# Mutations in an antibody Fv against a phasin domain-containing protein

The target is a phasin domain-containing protein from Paracoccaceae.

Target sequence: MSFQWDDFIKRVLDGASLLAAQTVKGAVDQARKDTETFLRDTREKLERWTRALAKGDLERDEFELLIAARRSNMKMHALQAAGVTQNSLERFRSGLISLLIDSAFDVVS

Starting Fv, with heavy (HC) and light (LC) chains each numbered sequentially: VH: EVQLVESGGGLVQPGGSLRLSCAASGFTIRSSVISWVRQAPGKGLEWVASIVLLFGLTDYADSVKGRFTISADTSKNTAYLQMNSLRAEDTAVYYCARGKIHNPALDLWGQGTLVTVSS VL: DIQMTQSPSSLSASVGDRVTITCRASQDIYKYLAWYQQKPGKAPKLLIYSADSLQSGVPSRFSGSGSGTDFTLTISSLQPEDFATYYCQQNLDLALTFGQGTKVEIK

Structure prediction before any mutation:
């Protein structure tokens, strides 16, 4: 099964919209923008790691660690400008990490 | 085959408790939106509770907050609705339904289980 | 919670009629709206998701439109099997609230 970046992005953005509606209420558009920014900025790494996962060159636990380490790269400038609390930002980042991992596993299956 | 099967409905007295189960097959509930929706006799659909295990998120209708708890067990691929302090107005057919996180419209429904709260 | 208001609450129509049902959300839900059909004694069935996308296996006489707060379900030529109750539902968040329903009856 070939990796489709556009399908991966769509899955992540739609899932992020649901996550944002619960964790950063009233700032769903800002959450989508911040997610798009992160995906664009991290694309080369995400594609490389997801291909390695699909080939068996990267174990599931190793992939999860690599994605979790991207937490600091989730700058969330639009959400911060919207006045979202730090607790809500942390919940959104954590959910986004889980969503990225799940979406990658779905598309490589 | 992809399906949801509810169980655990029955007759219970006011103030009693009941636990509903929603067993999923053909997909994993971890990355799904699992919802309970009820329908009182002759009435419309009423959303009751939702869970998304992937995000660790739940939400409840105001009418059941503090009395009902939605949960799930990924090892059994089963969601639960614990119903406490039951009232006559909780009498309904309870449906379990699934949406996808990237498309949360409820595209899969169980057959429903009847809960009757009566003295 | 986001309130969903359907109109009308019931209608009578003949086979072949064009039927229009409306749904209004209490706040902007973008295109996160679904339509369901329910026949007596049966679980609801998804017809339309994302406001205007037809679910697999649903006849093309069903269509949805709208975004924001105002949404419409249209049945272009009513068939005998379309006599049922129809519900809209927002799915912007986890509080998947439904409209009160519209019963479509044979005239």
């Amino acid at each position: 099964m070939s990796f489709q970046w556009d399908d991966f992005i769509k899955r992540v953005l739609d899932g992020a919209s649901l996550l944002a509606a619960q964790t950063v209420k009233g700032a769903v558009d800002q959450a989508r923008k911040d997610t798009e920014t992160f995906l664009r900025d991290t694309r080369e790494k995400l594609e490389r790691w997801t291909r390695a996962l699909a080939k068996g060159d990267l174990e599931r636990d190793e992939f999860e660690l690599l994605i979790a380490a991207r937490r600091s790269n989730m700058k969330m400038h639009a959400l911060q400008a919207a006045g979202v609390t730090q607790n809500s930002l942390e919940r959104f980042r954590s959910g986004l990490i889980s969503l990225l991992i799940d979406s990658a596993f779905d598309v490589v299956s | 085959e992809v399906q949801l099967v509810e169980s655990g409905g029955g007759l219970v007295q006011p103030g009693g408790s009941l636990r509903l189960s929603c067993a999923a097959s053909g997909f994993t509930i971890r990355s799904s939106v699992i919802s309970w929706v009820r329908q009182a006799p002759g009435k419309g659909l009423e959303w009751v509770a939702s869970i998304v295990l992937l995000f660790g998120l739940t939400d409840y209708a105001d009418s059941v907050k503090g009395r009902f708890t939605i949960s799930a067990d990924t090892s059994k691929n089963t969601a639960y609705l614990q119903m406490n302090s039951l009232r006559a107005e909780d009498t309904a057919v309870y449906y379990c339904a699934r949406g996808k996180i990237h498309n949360p419209a409820l595209d899969l429904w169980g057959q429903g289980t009847l809960v009757t709260v009566s003295s | 919670d986001i309130q969903m208001t359907q109109s009308p609450s019931s209608l009578s129509a003949s086979v072949g009629d064009r039927v229009t049902i409306t749904c209004r959300a209490s706040q902007d839900i973008y295109k996160y709206l679904a339509w369901y059909q329910q026949k007596p004694g049966k679980a609801p069935k998804l017809l339309i998701y994302s406001a205007d996308s037809l679910q697999s296996g649903v006849p093309s006489r069903f269509s949805g439109s709208g975004s924001g707060t105002d949404f419409t379900l249209t049945i272009s030529s009513l068939q005998p099997e379309d006599f049922a109750t129809y519900y809209c539902q927002q799915n912007l968040d986890l509080a998947l609230t439904f409209g009160q329903g519209t019963k479509v009856e044979i005239k």

All structures and effects on binding are computational predictions, not measurements.

## LC Tyr32 to Phe

LC Tyr32 to Phe is predicted to be unfavorable for binding. The tyrosine hydrogen-bonds to target Ser17, whereas phenylalanine only rests against it. HC His102 gains a hydrogen bond to target Arg11, but the missing hydroxyl appears to matter more. The starting design remains the reference.

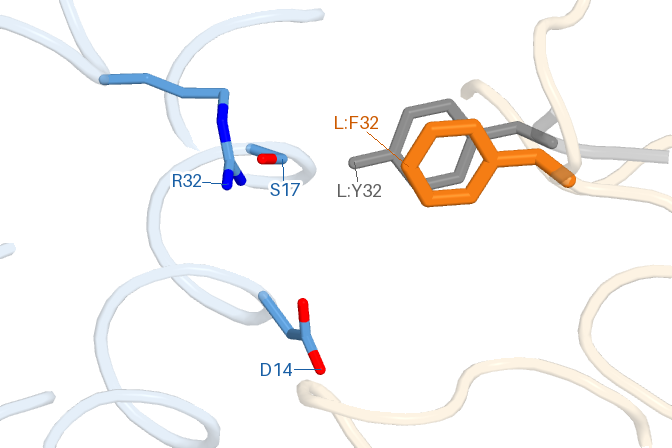
LC Tyr32 to Phe, with the old side chain gray, the new one orange and target Asp14, Ser17 and Arg32 blue. Here and below, any dashes link polar atoms that lie close in one sampled model; the text counts only contacts that most of the models share.

## HC Val52 to Tyr and HC Asp59 to Gln

With HC Val52 to Tyr and HC Asp59 to Gln, modelled recognition of the target is far poorer than in the reference. The original residues only graze target Leu18 and Gln22, respectively. The mutant cannot be placed reliably on the target, so contacts cannot explain the loss or assign it to either mutation.

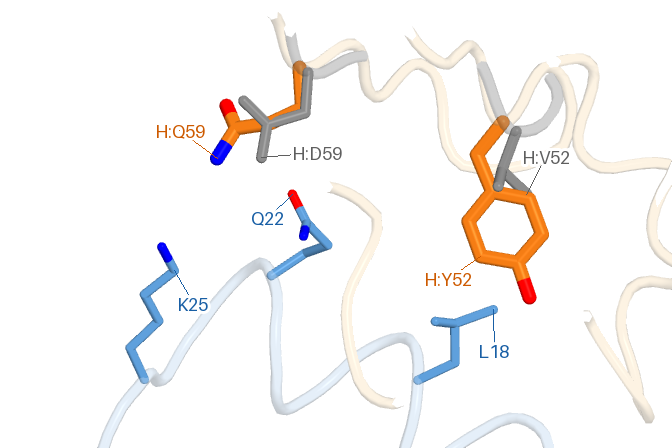
HC Val52 to Tyr and HC Asp59 to Gln, with target Leu18, Gln22 and Lys25.

## HC Arg30 to Tyr

HC Arg30 to Tyr, in CDR-H1, is predicted to favor binding. The arginine forms a salt bridge with target Asp102, while the tyrosine has no lasting contact. Elsewhere, HC His102 gains a hydrogen bond to target Arg11, LC Tyr32 gains one to target Asp14 and packs against Ser17, and HC Ile101 loses its packing against target Gly15. The benefit may therefore be indirect, through a shift in how the Fv sits. This mutant becomes the reference.

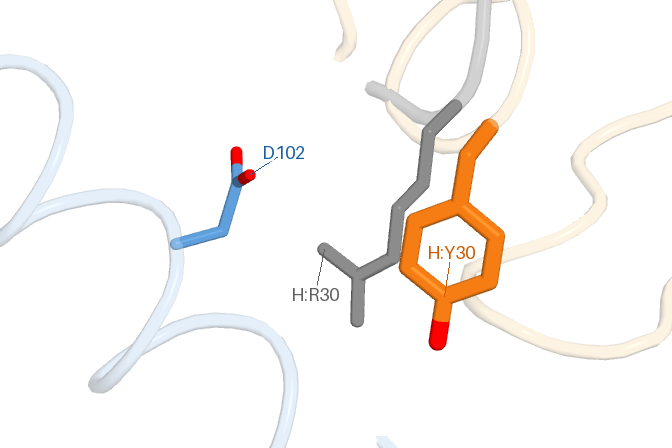
HC Arg30 to Tyr, with target Asp102.

## HC Ser31 to Thr and LC Lys31 to Arg

Per the model, combining HC Ser31 to Thr with LC Lys31 to Arg probably lowers affinity. Threonine packs against target Asp102, which serine only brushes, and neither basic residue at LC 31 engages the target steadily. LC Tyr32 loses a hydrogen bond to target Arg32, a possible cost that cannot be traced to either mutation alone.

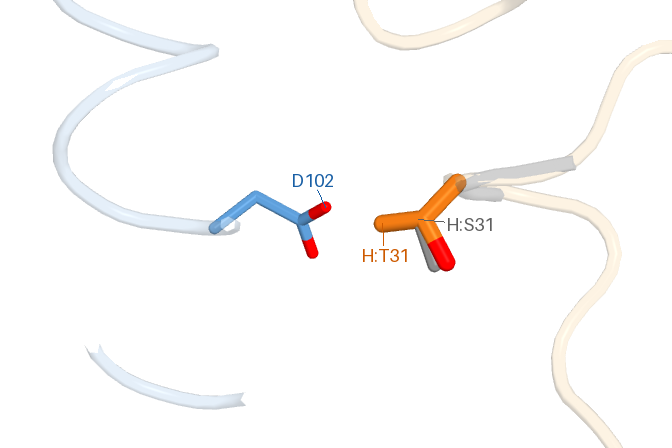
HC Ser31 to Thr, with target Asp102.

## HC Ser31 to Phe

HC Ser31 to Phe is computed to be strongly unfavorable for binding. The ring replaces serine's glancing contact with packing against target Asp102. A bulky nonpolar group may shield this carboxylate from water without offering a hydrogen bond in return.

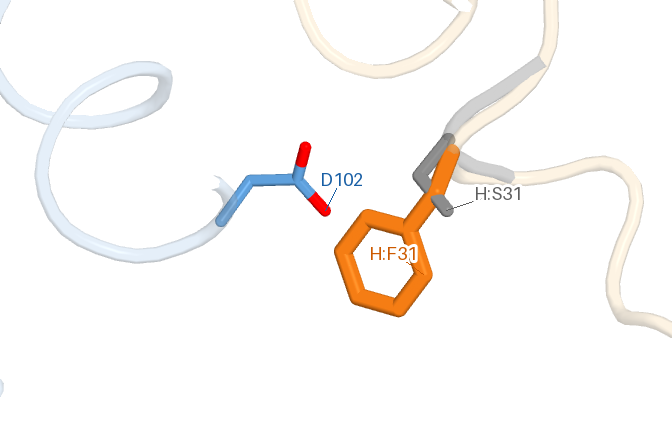
HC Ser31 to Phe, with target Asp102.

## HC Ile101 to Tyr

In the HC Ile101 to Tyr mutant, predicted recognition is far poorer than in the reference. The CDR-H3 isoleucine lightly touches target Asp14, Gly15, Leu18 and Leu99. Tyrosine packs against target Leu99 and Asp102 and hydrogen-bonds to Asp102 and Ser103, while HC Leu57 loses its packing against target Thr23. Despite its added contacts, the larger ring may disturb the overall fit.

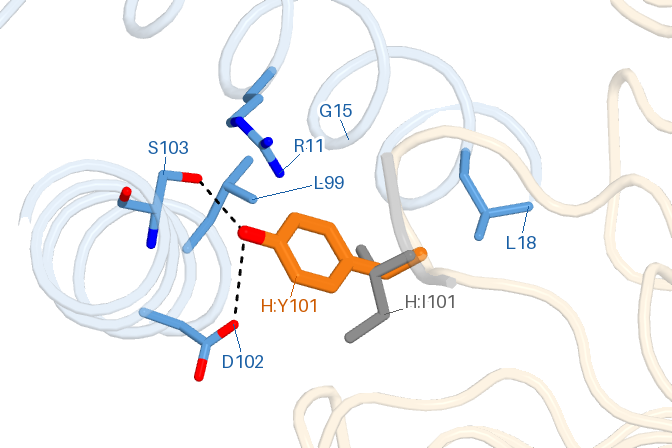
HC Ile101 to Tyr, with target residues including Leu99, Asp102 and Ser103.

## HC Leu54 to Ile and HC Leu57 to Ser

Together, HC Leu54 to Ile and HC Leu57 to Ser in CDR-H2 strongly disfavor modelled binding. Isoleucine retains the packing against target Ser98 and Asp102, while serine keeps target Gln22 but loses Thr23. New packing by HC Phe55 on target Leu18 and HC Ile101 on target Leu99 does not compensate. Either altered branching or lost nonpolar surface could be responsible.

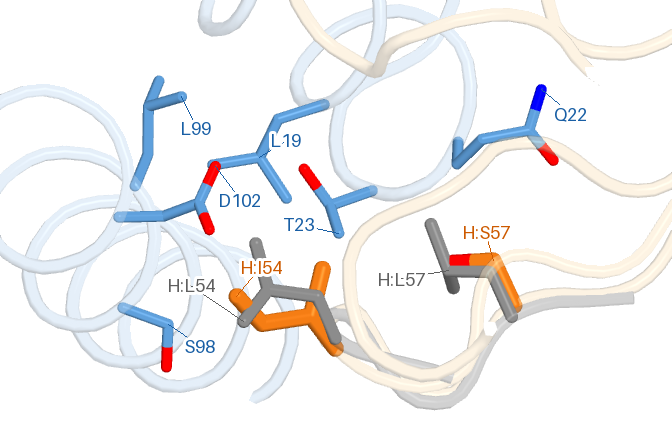
HC Leu54 to Ile and HC Leu57 to Ser, with target residues including Gln22, Thr23, Ser98 and Asp102.

## HC Leu54 to His

Per the model, HC Leu54 to His probably lowers affinity sharply. Leucine lies against target Ser98 and Asp102, but the mutant yields no dependable structure of the complex. A flat, polar ring may be a poor substitute for aliphatic packing, although no contacts are available to confirm this.

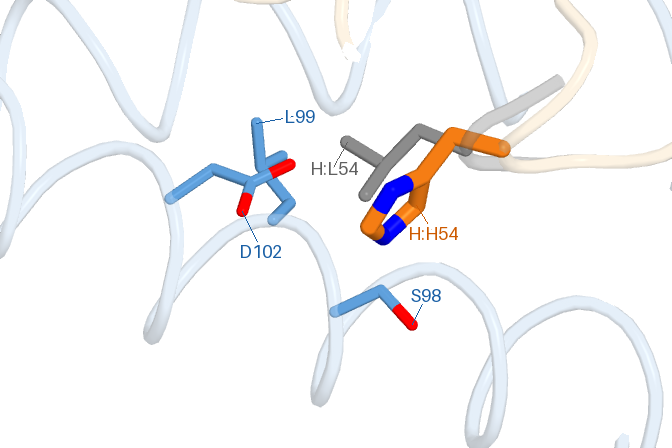
HC Leu54 to His, with target Ser98, Leu99 and Asp102.

## LC Leu92 to Phe

LC Leu92 to Phe is predicted to be favorable for binding. The CDR-L3 leucine only skims target Ser17, Leu18 and Ala21, whereas phenylalanine packs against target Ala21 and Val28. The ring seems to reach a hydrophobic patch that leucine leaves largely uncovered. This mutant becomes the reference.

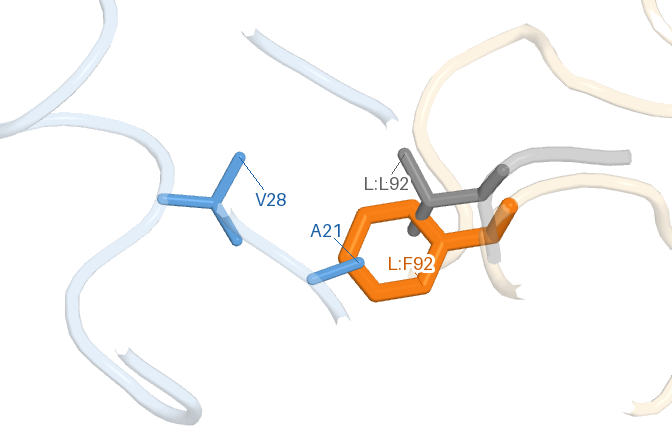
LC Leu92 to Phe, with target Ala21 and Val28.

## LC Lys31 to Tyr and LC Asn91 to Thr

With LC Lys31 to Tyr and LC Asn91 to Thr, computed recognition improves over the reference. Where lysine has no stable partner, tyrosine hydrogen-bonds to target Lys10 and Asp14 and packs against the latter. Its CDR-L1 neighbors also gain packing, LC Tyr30 against target Val28 and LC Tyr32 against target Asp14. LC 91 just grazes target Leu18 before and after. The contacts point to the tyrosine, but neither mutation is tested alone. Both enter the reference.

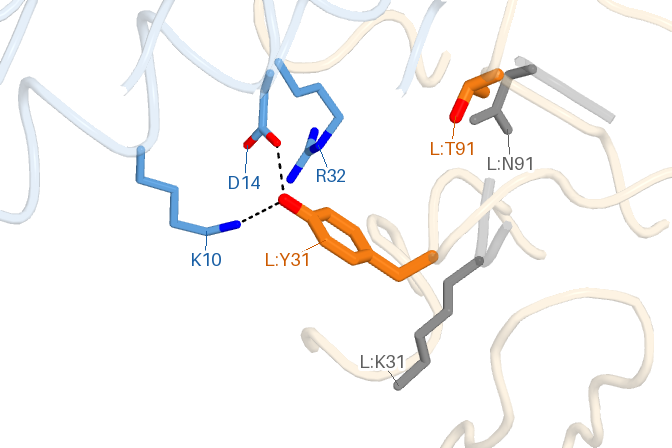
LC Lys31 to Tyr and LC Asn91 to Thr, with target Lys10, Asp14 and Arg32.

## HC Ile101 to Val

HC Ile101 to Val has a roughly neutral influence on predicted binding. Both residues make the same faint contacts with target Asp14, Gly15, Leu18 and Leu99, suggesting that isoleucine's extra carbon contributes little. The reference keeps isoleucine.

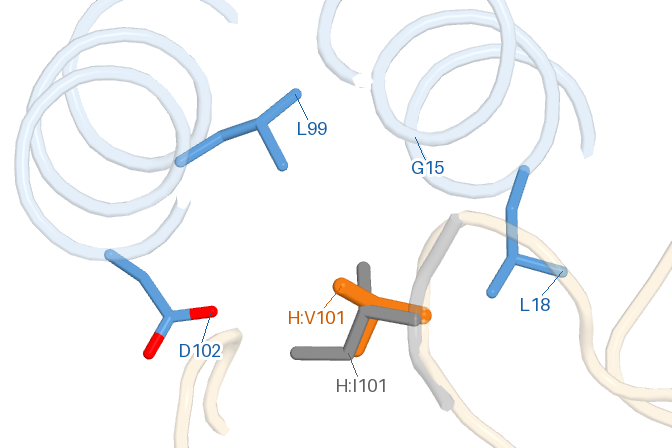
HC Ile101 to Val, with target Gly15, Leu18, Leu99 and Asp102.

## LC Asp93 to Ser

Per the model, LC Asp93 to Ser probably leaves affinity about unchanged. Either residue only brushes target Leu18, Ala21 and Gln22, so the negative charge appears dispensable. The reference keeps aspartate.

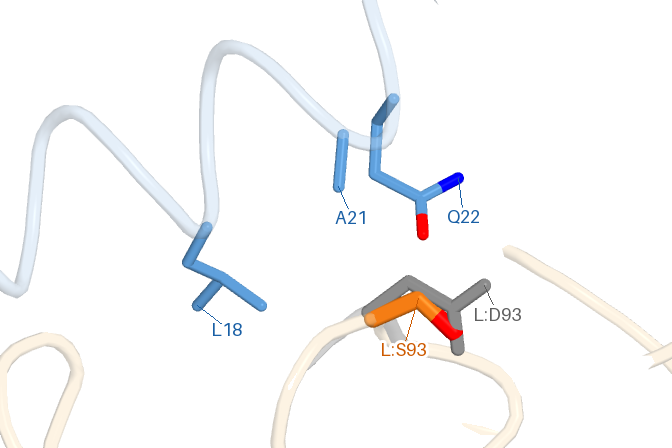
LC Asp93 to Ser, with target Leu18, Ala21 and Gln22.

## HC Leu57 to Ser and HC His102 to Asp

HC Leu57 to Ser with HC His102 to Asp is predicted to be strongly unfavorable for binding. Leucine's packing against target Gln22 and Thr23 shrinks to a slight touch on Gln22. Aspartate lies against target Arg11 and Asp14 but lacks histidine's hydrogen bond to Arg11. LC Tyr30 and Tyr32 lose their packing against target Val28 and Asp14, although HC Phe55 gains target Leu18. Lost packing and repulsion from target Asp14 may both contribute.

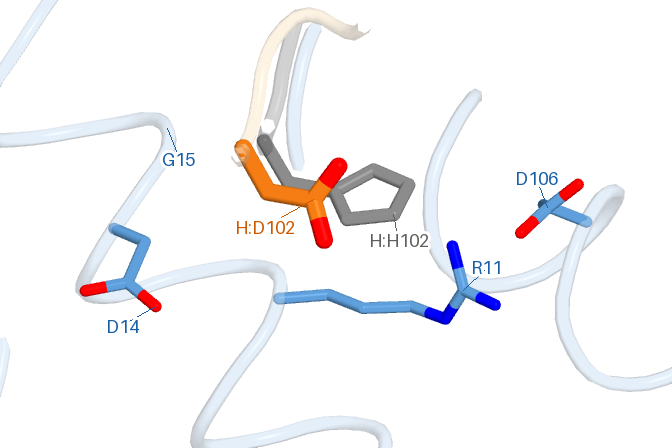
HC His102 to Asp, with target Arg11, Asp14, Gly15 and Asp106.

## HC Ile29 to Val and HC Ile101 to Val

With HC Ile29 to Val and HC Ile101 to Val, modelled recognition is about equal to that of the reference. HC 29 makes no persistent target contact in either form, and HC 101 keeps its marginal ones. Neither mutation is retained.

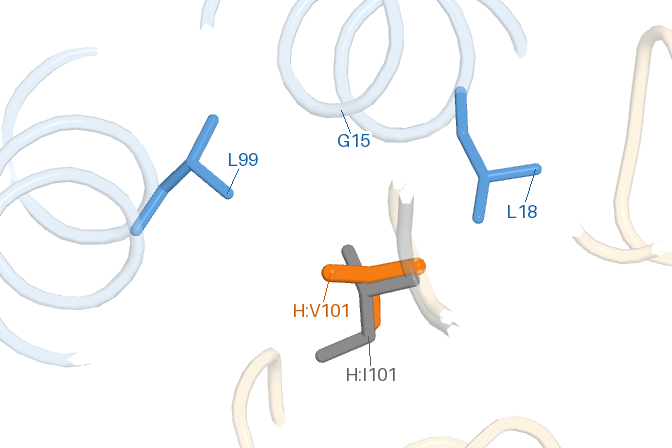
HC Ile101 to Val, with target Gly15, Leu18 and Leu99.

## HC Ile29 to Val

HC Ile29 to Val alone has an essentially neutral influence on computed binding. Neither side chain engages the target steadily, and CDR-H1 apparently tolerates the smaller one. The reference is unchanged.

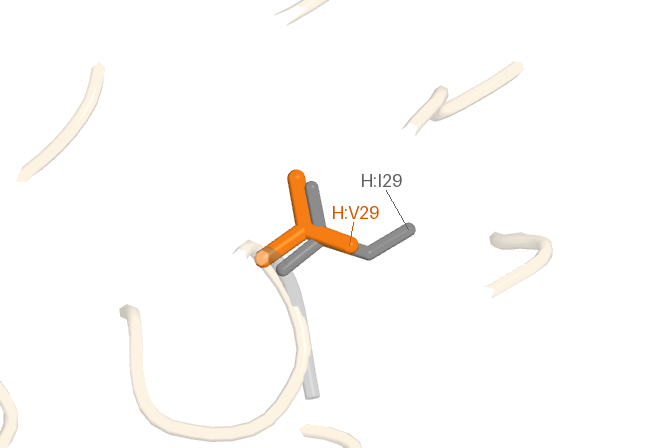
HC Ile29 to Val, with no target residue near enough to draw.

## HC Leu54 to Lys

Per the model, HC Leu54 to Lys probably lowers affinity. Lysine trades packing against target Ser98 and Asp102 for a salt bridge with Asp102. HC Phe55 and His102 gain packing against target Ser98 and Asp14, respectively, while HC Leu57 loses target Thr23. The ion pair may not repay the lost packing and the cost of desolvating the charges.

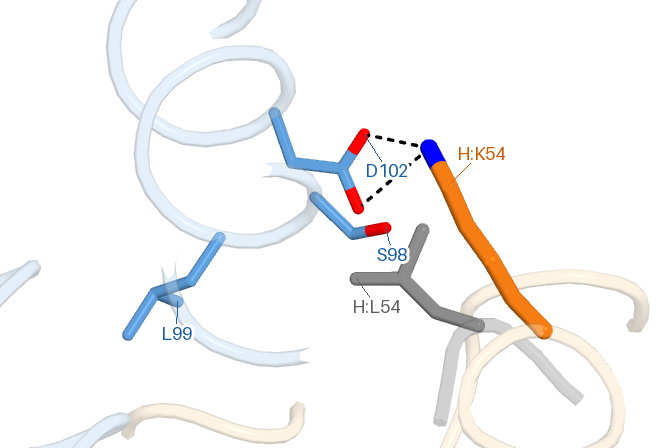
HC Leu54 to Lys, with target Ser98, Leu99 and Asp102.

## HC Arg30 to Tyr with LC Lys31 to Tyr, Asn91 to Thr and Leu92 to Phe

The best design carries these four mutations and is predicted to bind far better than the starting Fv, with a confidently modelled interface.

Final sequence: VH: EVQLVESGGGLVQPGGSLRLSCAASGFTIYSSVISWVRQAPGKGLEWVASIVLLFGLTDYADSVKGRFTISADTSKNTAYLQMNSLRAEDTAVYYCARGKIHNPALDLWGQGTLVTVSS VL: DIQMTQSPSSLSASVGDRVTITCRASQDIYYYLAWYQQKPGKAPKLLIYSADSLQSGVPSRFSGSGSGTDFTLTISSLQPEDFATYYCQQTFDLALTFGQGTKVEIK

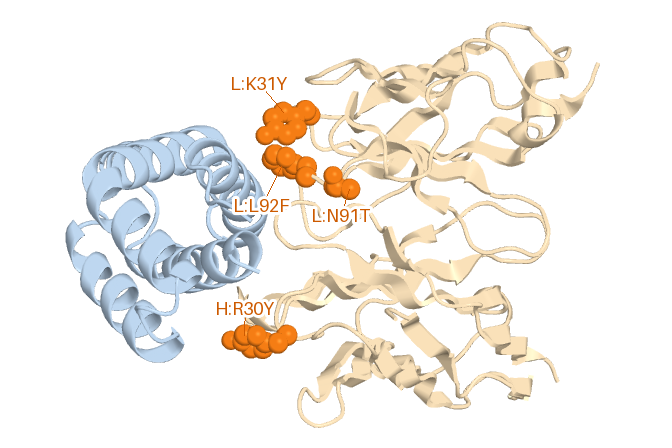
The final complex, with the target pale blue, the binder pale orange and the mutated side chains as orange spheres.

On the light chain, the predictions favor aromatic residues. Tyrosines at LC 30, 31 and 32 combine packing with hydrogen bonds to target Lys10, Asp14, Ser17, Asp29 and Arg32. LC Phe92 covers target Ala21 and Val28, while nonpolar LC Leu94 and HC Pro104 meet target Leu18.

On the heavy chain, they favor a hydrophobic CDR-H2, with HC Leu54 against target Ser98 and Asp102, HC Phe55 against target Leu19, Gly95 and Leu99, and HC Leu57 against target Gln22 and Thr23. HC His102 hydrogen-bonds to target Arg11, and the small HC Ser31 to target Asp102. Isoleucine or valine suits HC 101.

The predictions argue against removing the LC Tyr32 hydroxyl, placing large rings at HC 31 or 101, or making HC 54 polar. Serine at HC 57, aspartate at HC 102 and tyrosine at HC 52 are also suspect, though seen only in double mutants. A salt bridge to target Asp102 appears unnecessary, since at both HC 30 and HC 54 the design fares best without one.